The target is a DUF1707 domain-containing protein from Pseudonocardia.

Target sequence: MDAPERPDGSVAPRDLRVSHSDRAHISALLDRHHVDGRLDGAELAERLVLVTAAVTRADLNRVVADLPGAAEAVPVREVLELTNTAGELRRSGEWLVPPRVVVRSYFGNARLDMRRARFVTGDVVIESELTVGNLDIRLPPGATVDLTGARTQFGSVRDKLGATDRPGAPHVVVVGGTWFGNITVR

Starting minibinder sequence: SLEELYKVLKKYGKRLGLSDEEIDDLFEVLKAVEERDEKKNNELVQEVVKKYGFKSPEELGDLFQEIAS

The two are predicted to dock like this:
């Protein structure tokens, strides 16, 4: 292997664990190829079992490696952008958190439940540009947060996680926030 | 966009019984946010709070959140 081990302890993209939505995406791709005649019914059933059993991105990519559209079946993103004009922006469960998450909305709360999330790296920046709404971030045990760049014009910044002398895993930096509302990390 | 923002204010503000004048004043507050002009936004918020009898800027924030719900 020509590449060195990742010095920050992060996981190679192919070894990242897949979500329910990743599996649903691949299942839809398999169904489409069945309709197109590239897979018969027995092959479809067999591959859907493999989708259910898949744990990593490599596992899912192998299921569809010989089919059109496989090249970017489960992409890895450096930035996740959550944008809305009105309505709640929500992530919970075992979602994949890239190094940078951007949250932007005119009206609505943003709720990032990272307690069961998967992290690409140990350091995450959350950039928030909410006009009206609360920013609520829930972190897993052992995490730390830096709120020095977090602010609100009319509201409060609430750190319910507690300060530590050194970064935990993950370490989350919040920049920006909301104009009308509160920022809470817990 | 500013156009989408105004449409939301107009639509839901009318449901809450807000006048066209109040909707326009609220739009100017949020326009200052889009311009990232903290001083202008603060001045406009204080003017709206006084003009329409809000108890505080936080109460105005509550109105904005009601509009969005």
């Amino acid at each position: 292997m020509d590449a060195p081990e990742r010095p920050d302890g992060s996981v190679a993209p192919r070894d990242l664990r897949v979500s329910h939505s990743d599996r649903a995406h691949i299942s839809a791709l398999l169904d489409r190829h069945h309709v197109d005649g590239r897979l018969d019914g027995a092959e479809l059933a067999e591959r859907l079992v493999l989708v259910t059993a898949a744990v990593t991105r490599a596992d899912l990519n192998r299921v569809v490696a010989d089919l059109p559209g496989a090249a970017e079946a489960v992409p890895v993103r450096e930035v996740l952008e959550l944008t809305n004009t009105a309505g709640e922006l929500r992530r919970s469960g075992e979602w994949l958190v890239p190094p940078r998450v951007v949250v932007r909305s005119y009206f609505g709360n943003a709720r990032l439940d990272m307690r069961r999330a998967r992290f690409v790296t140990g350091d995450v920046v959350i950039e928030s540009e909410l006009t009206v709404g609360n920013l609520d971030i829930r972190l897993p045990p052992g995490a730390t947060v830096d709120l020095t760049g977090a602010r609100t014009q009319f509201g409060s910044v609430r750190d319910k996680l507690g300060a530590t002398d050194r970064p935990g895993a993950p370490h989350v930096v919040v920049v920006g926030g909301t104009w009308f509302g509160n920022i809470t990390v817990r | 966009s500013l156009e989408e923002l105004y449409k939301v204010l107009k639509k839901y503000g009318k449901r809450l019984g807000l006048s066209d004048e109040e909707i326009d004043d609220l739009f100017e507050v949020l326009k200052a946010v889009e311009e990232r002009d903290e001083k202008k936004n603060n001045e406009l918020v204080q003017e709206v709070v006084k003009k329409y009898g809000f108890k505080s800027p936080e109460e105005l924030g509550d109105l904005f959140q009601e509009i969005a719900s």

All structures and mutation effects described here were computed, and none was measured in an experiment.

## Design 1: N42W

N42W, in the binder's third helix, was predicted to be tolerated. The asparagine had only grazed target Q153 and F154, whereas the tryptophan rested against F154. Binder E38 gained a backbone hydrogen bond to Q153, but binder L9 lost contact with target F107. The starting sequence remained the template, the best design so far.

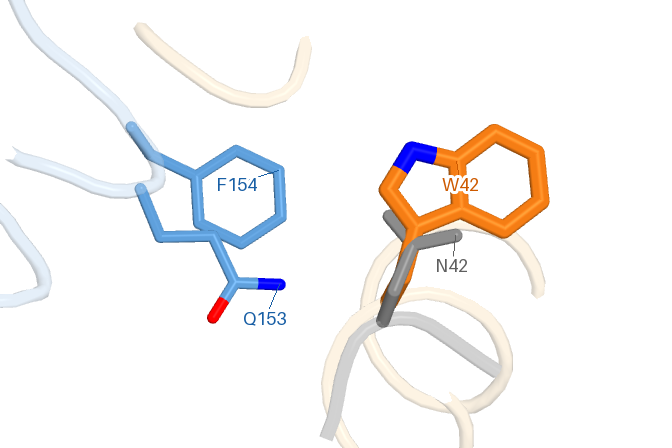
N42W is shown near target Q153 and F154, with the old side chain gray, the new one orange and target residues blue. Here and below, any dashes link polar atoms that lie close in one sampled model; the text counts only contacts that most of the models share.

## Design 2: D37R

The binder loop mutation D37R ranked worse and was dropped. The aspartate had made no consistent contact with the target, and the mutant could not be placed reliably, so the contacts did not explain the loss.

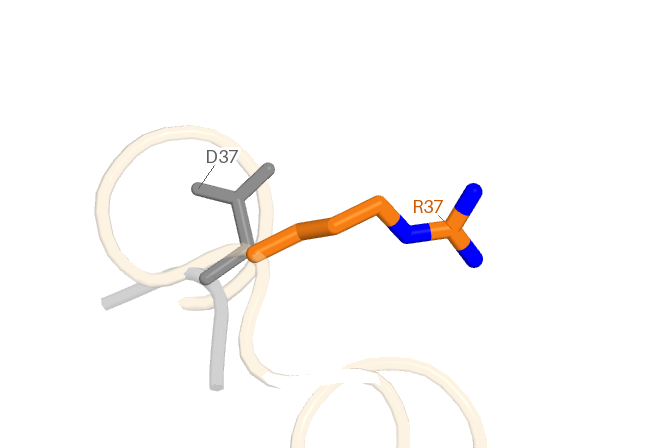
D37R is shown with no target residue close enough to draw.

## Design 3: F64L

F64L, in the fourth helix, was predicted to be advantageous and entered the template. Leucine lay against target V132 and F180 as phenylalanine had, while binder L9 lost its contact with target F107. A smaller aliphatic side chain may have fitted this hydrophobic patch more comfortably, although no new contact accounted for the gain.

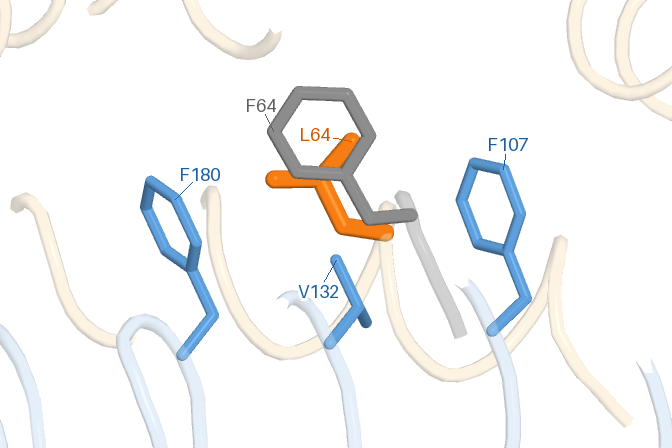
F64L is shown with target F107, V132 and F180.

## Design 4: P57L

With P57L, also in the fourth helix, the design was expected to be a weaker binder. Proline had sat against target F154, and the leucine variant had no dependable placement. Proline rings often pair well with aromatic faces and also restrict the backbone, so either property may have mattered. P57 was kept.

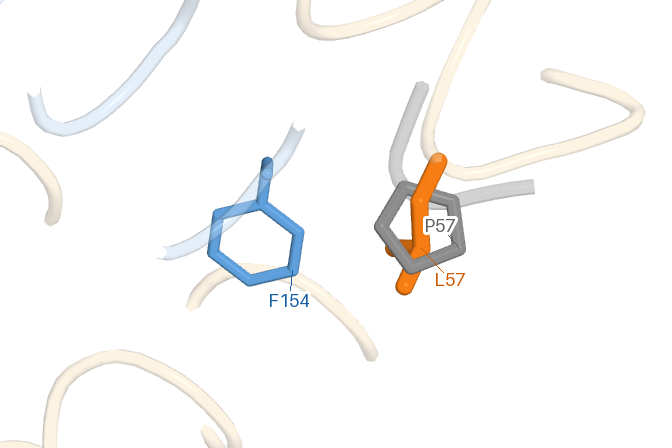
P57L is shown beside target F154.

## Design 5: L5S

L5S, in the first helix, ranked about level with the template and was not adopted. Leucine had touched target Y106 and F107, but the short, polar serine reached only Y106. That tyrosine also lost its backbone hydrogen bond with binder S1 and its packing with binder E34. A new contact between binder V8 and target A86 may have helped offset these losses.

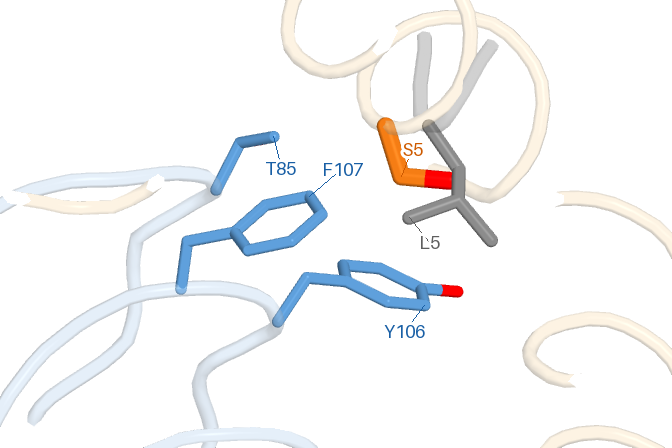
L5S is shown with target T85, Y106 and F107.

## Design 6: G61S

G61S, in the fourth helix, ranked better and was carried forward. Glycine had scarcely reached target F180, whereas serine packed against it. The small side chain plausibly filled a gap beside the ring, and replacing a flexible glycine may also have steadied the helix.

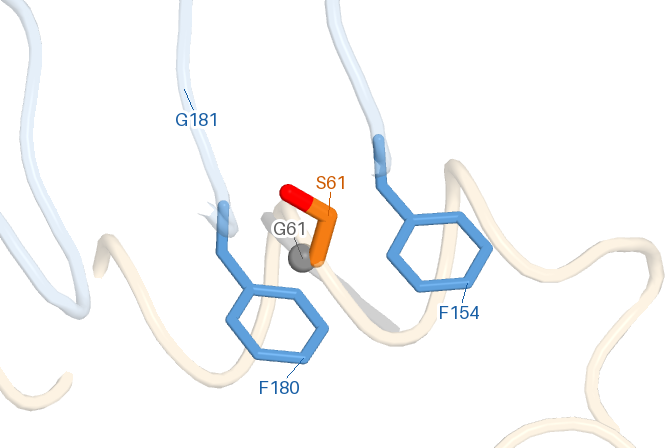
G61S is shown near target F154, F180 and G181.

## Design 7: A68H

Near the end of the fourth helix, A68H was predicted to be damaging. Alanine had nestled against target F107 and V132. Histidine kept F107 but exchanged V132 for G108, suggesting that the larger ring could not occupy the same hydrophobic niche. The template retained alanine.

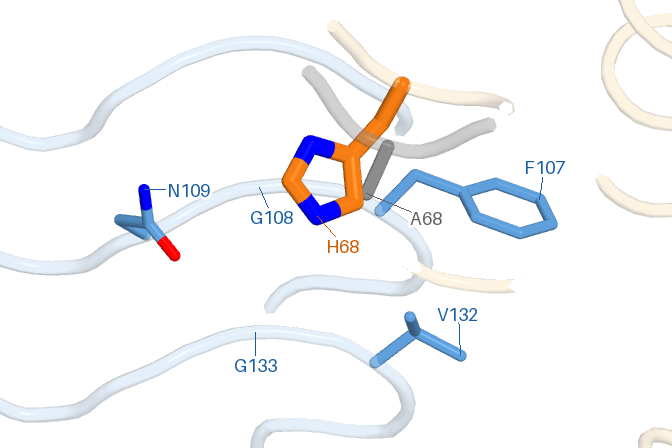
A68H is shown among target F107, G108, N109, V132 and G133.

## Design 8: V33A

V33A, in the second helix, was expected to give a stronger binder and joined the template. Valine had contacted target T131 and W179, while alanine touched only W179. Binder E34 now packed against T131 and moved its hydrogen bond there from target Y106, and binder N41 gained a hydrogen bond to W179. Trimming the side chain apparently gave its polar neighbours room to engage the target.

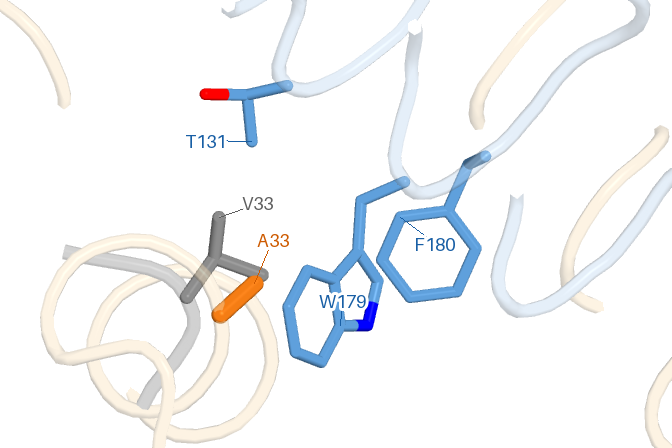
V33A is shown with target T131, W179 and F180.

## Design 9: A33L and S61I

Together, A33L in the second helix and S61I in the fourth ranked far worse, and neither was kept. In the template, A33 touched target W179, and S61 by then formed a hydrogen bond to the backbone of target F154, which an isoleucine side chain cannot make. No reliable binding arrangement emerged for the double mutant. Crowding at either site was plausible, but the two effects could not be separated.

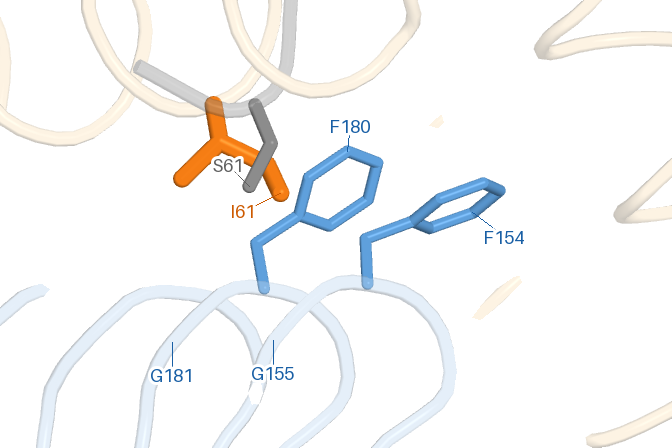
S61I is shown near target F154, G155, F180 and G181.

## Design 10: L5M and Y12R

The first-helix pair L5M and Y12R was predicted to be advantageous, and both entered the template. Methionine preserved leucine's contacts with target Y106 and F107. Binder Y12 had leaned on target A86, whereas arginine only brushed A86 and F107, and binder S61 lost its hydrogen bond to target F154. The contacts offered no clear reason for the gain, and neither mutation could be credited alone.

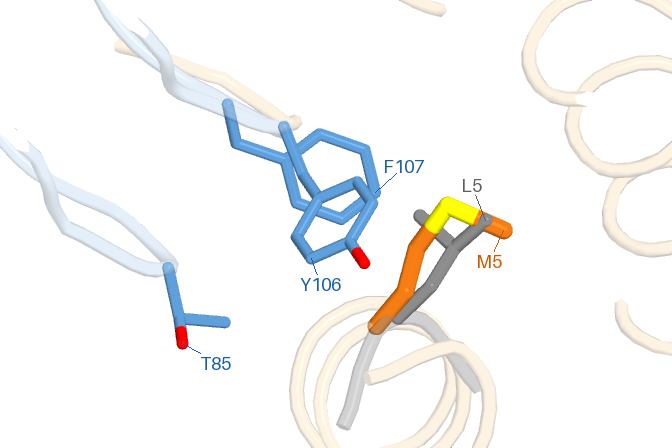
L5M is shown with target T85, Y106 and F107.

## Design 11: A33Y

A33Y was expected to make a far weaker binder and was discarded. Tyrosine touched target T131 as well as W179, and binder S61 gained contact with target F180. However, binder V29 and L30 shifted from F180 to W179, and binder R36 lost W179. The bulky ring probably disturbed the seating of the second helix, consistent with alanine's earlier advantage over valine.

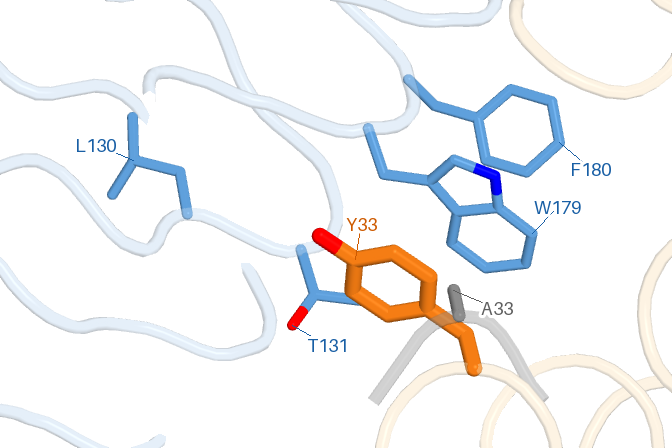
A33Y is shown among target L130, T131, W179 and F180.

## Design 12: E47K

The charge reversal E47K, in the third helix, was predicted to be tolerated. Neither glutamate nor lysine made a lasting contact with the target, which probably explained the indifference to charge. The template stayed unchanged.

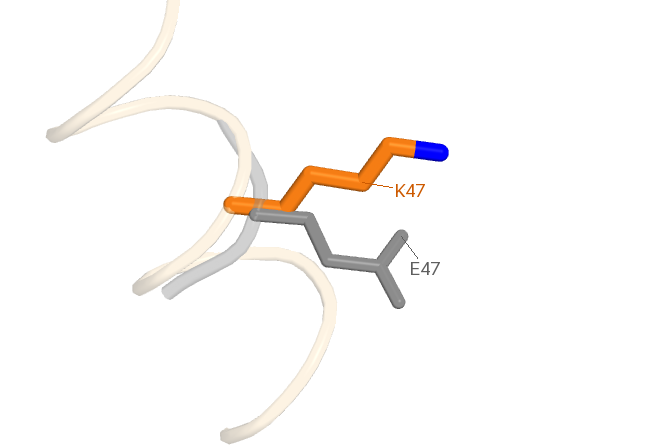
E47K is shown without target residues, as none lay close enough.

## Design 13: R36N

R36N, in the loop after the second helix, was predicted to be severely damaging and was left out. Arginine had lain against target W179. Asparagine instead formed a hydrogen bond to target R111, with the whole binder positioned differently. Arginine's long side chain and flat charged tip suit an aromatic ring, so it may have helped anchor the original arrangement.

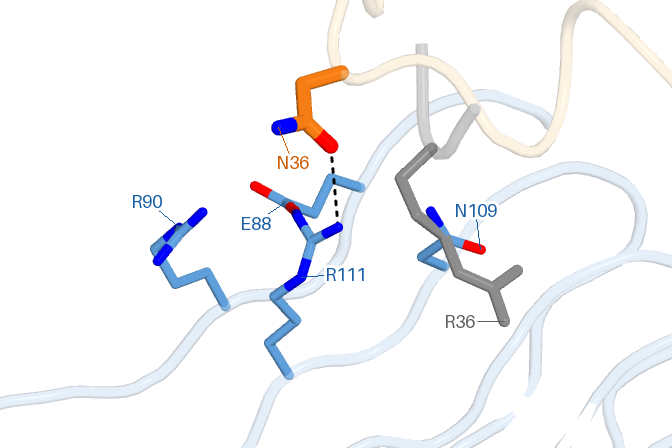
R36N is shown near target E88, R90, N109 and R111, with the old binder overlaid on the new placement.

## Design 14: E34T

E34T, in the second helix, left the ranking essentially unchanged and was not carried forward. Threonine kept glutamate's packing against target Y106 and T131 but lacked the hydrogen bond to T131. The backbone hydrogen bond between binder S1 and Y106 also disappeared, suggesting that neither bond was essential.

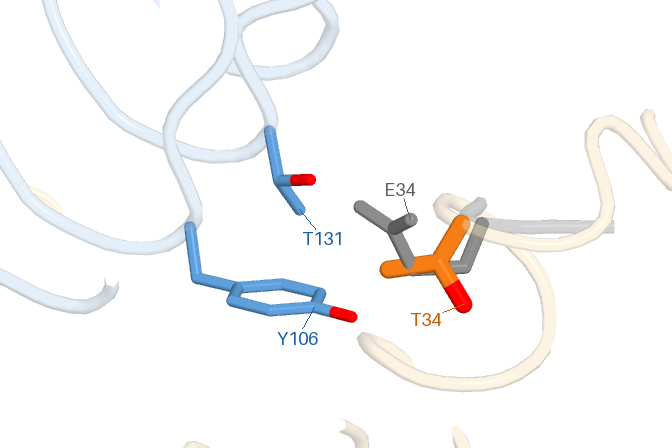
E34T is shown beside target Y106 and T131.

## Design 15: A68M

A68M ranked worse, so alanine again stayed. Methionine kept the contacts with target F107 and V132 and added G108, N109 and G133, but binder I67 lost contact with F107. As with histidine, the extra bulk may have kept the end of the helix from settling closely.

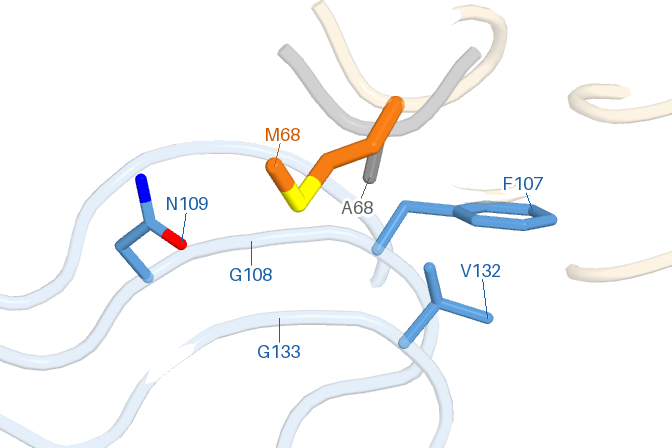
A68M is shown among target F107, G108, N109, V132 and G133.

## What the target wants from a binder

Design 10 was the best overall. It carried L5M, Y12R, V33A, G61S and F64L, ranked far better than the start, and had a confidently predicted interface.

Final sequence: SLEEMYKVLKKRGKRLGLSDEEIDDLFEVLKAAEERDEKKNNELVQEVVKKYGFKSPEELSDLLQEIAS

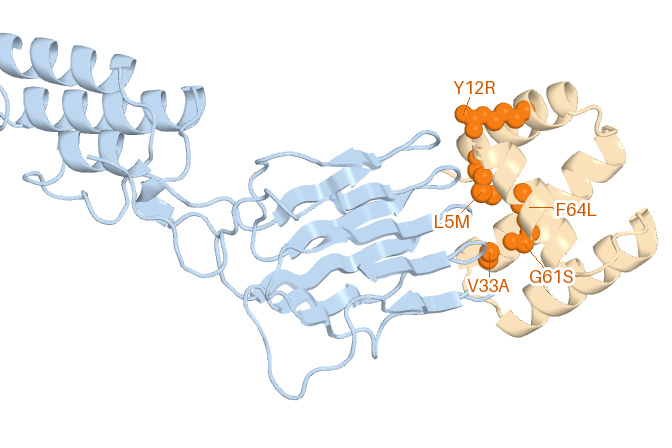
The final complex is shown with the target pale blue, the binder pale orange and side chains that differ from the start as orange spheres.

The predictions favored a binder that covered the target's aromatic residues with mostly nonpolar side chains of modest size. Binder M5, V8, L9, L30, I67 and A68 gathered around target F107, while binder V29, L30, V45 and L64 met target F180. Binder V45 and P57 covered target F154, and binder A33, R36 and N41 surrounded target W179. Several of these positions were never varied, so their roles rested on the modelled contacts alone.

Among the tested positions, the predictions preferred alanine at 33 and 68, serine over glycine at 61, leucine over phenylalanine at 64, and M5 with R12 as a pair. They also favored keeping R36, D37 and P57, while positions 34, 42 and 47 accepted the substitutions tried. Above all, they argued against replacing R36 with asparagine and against bulk at 33 or 68, where larger side chains could touch more of the target and still rank worse.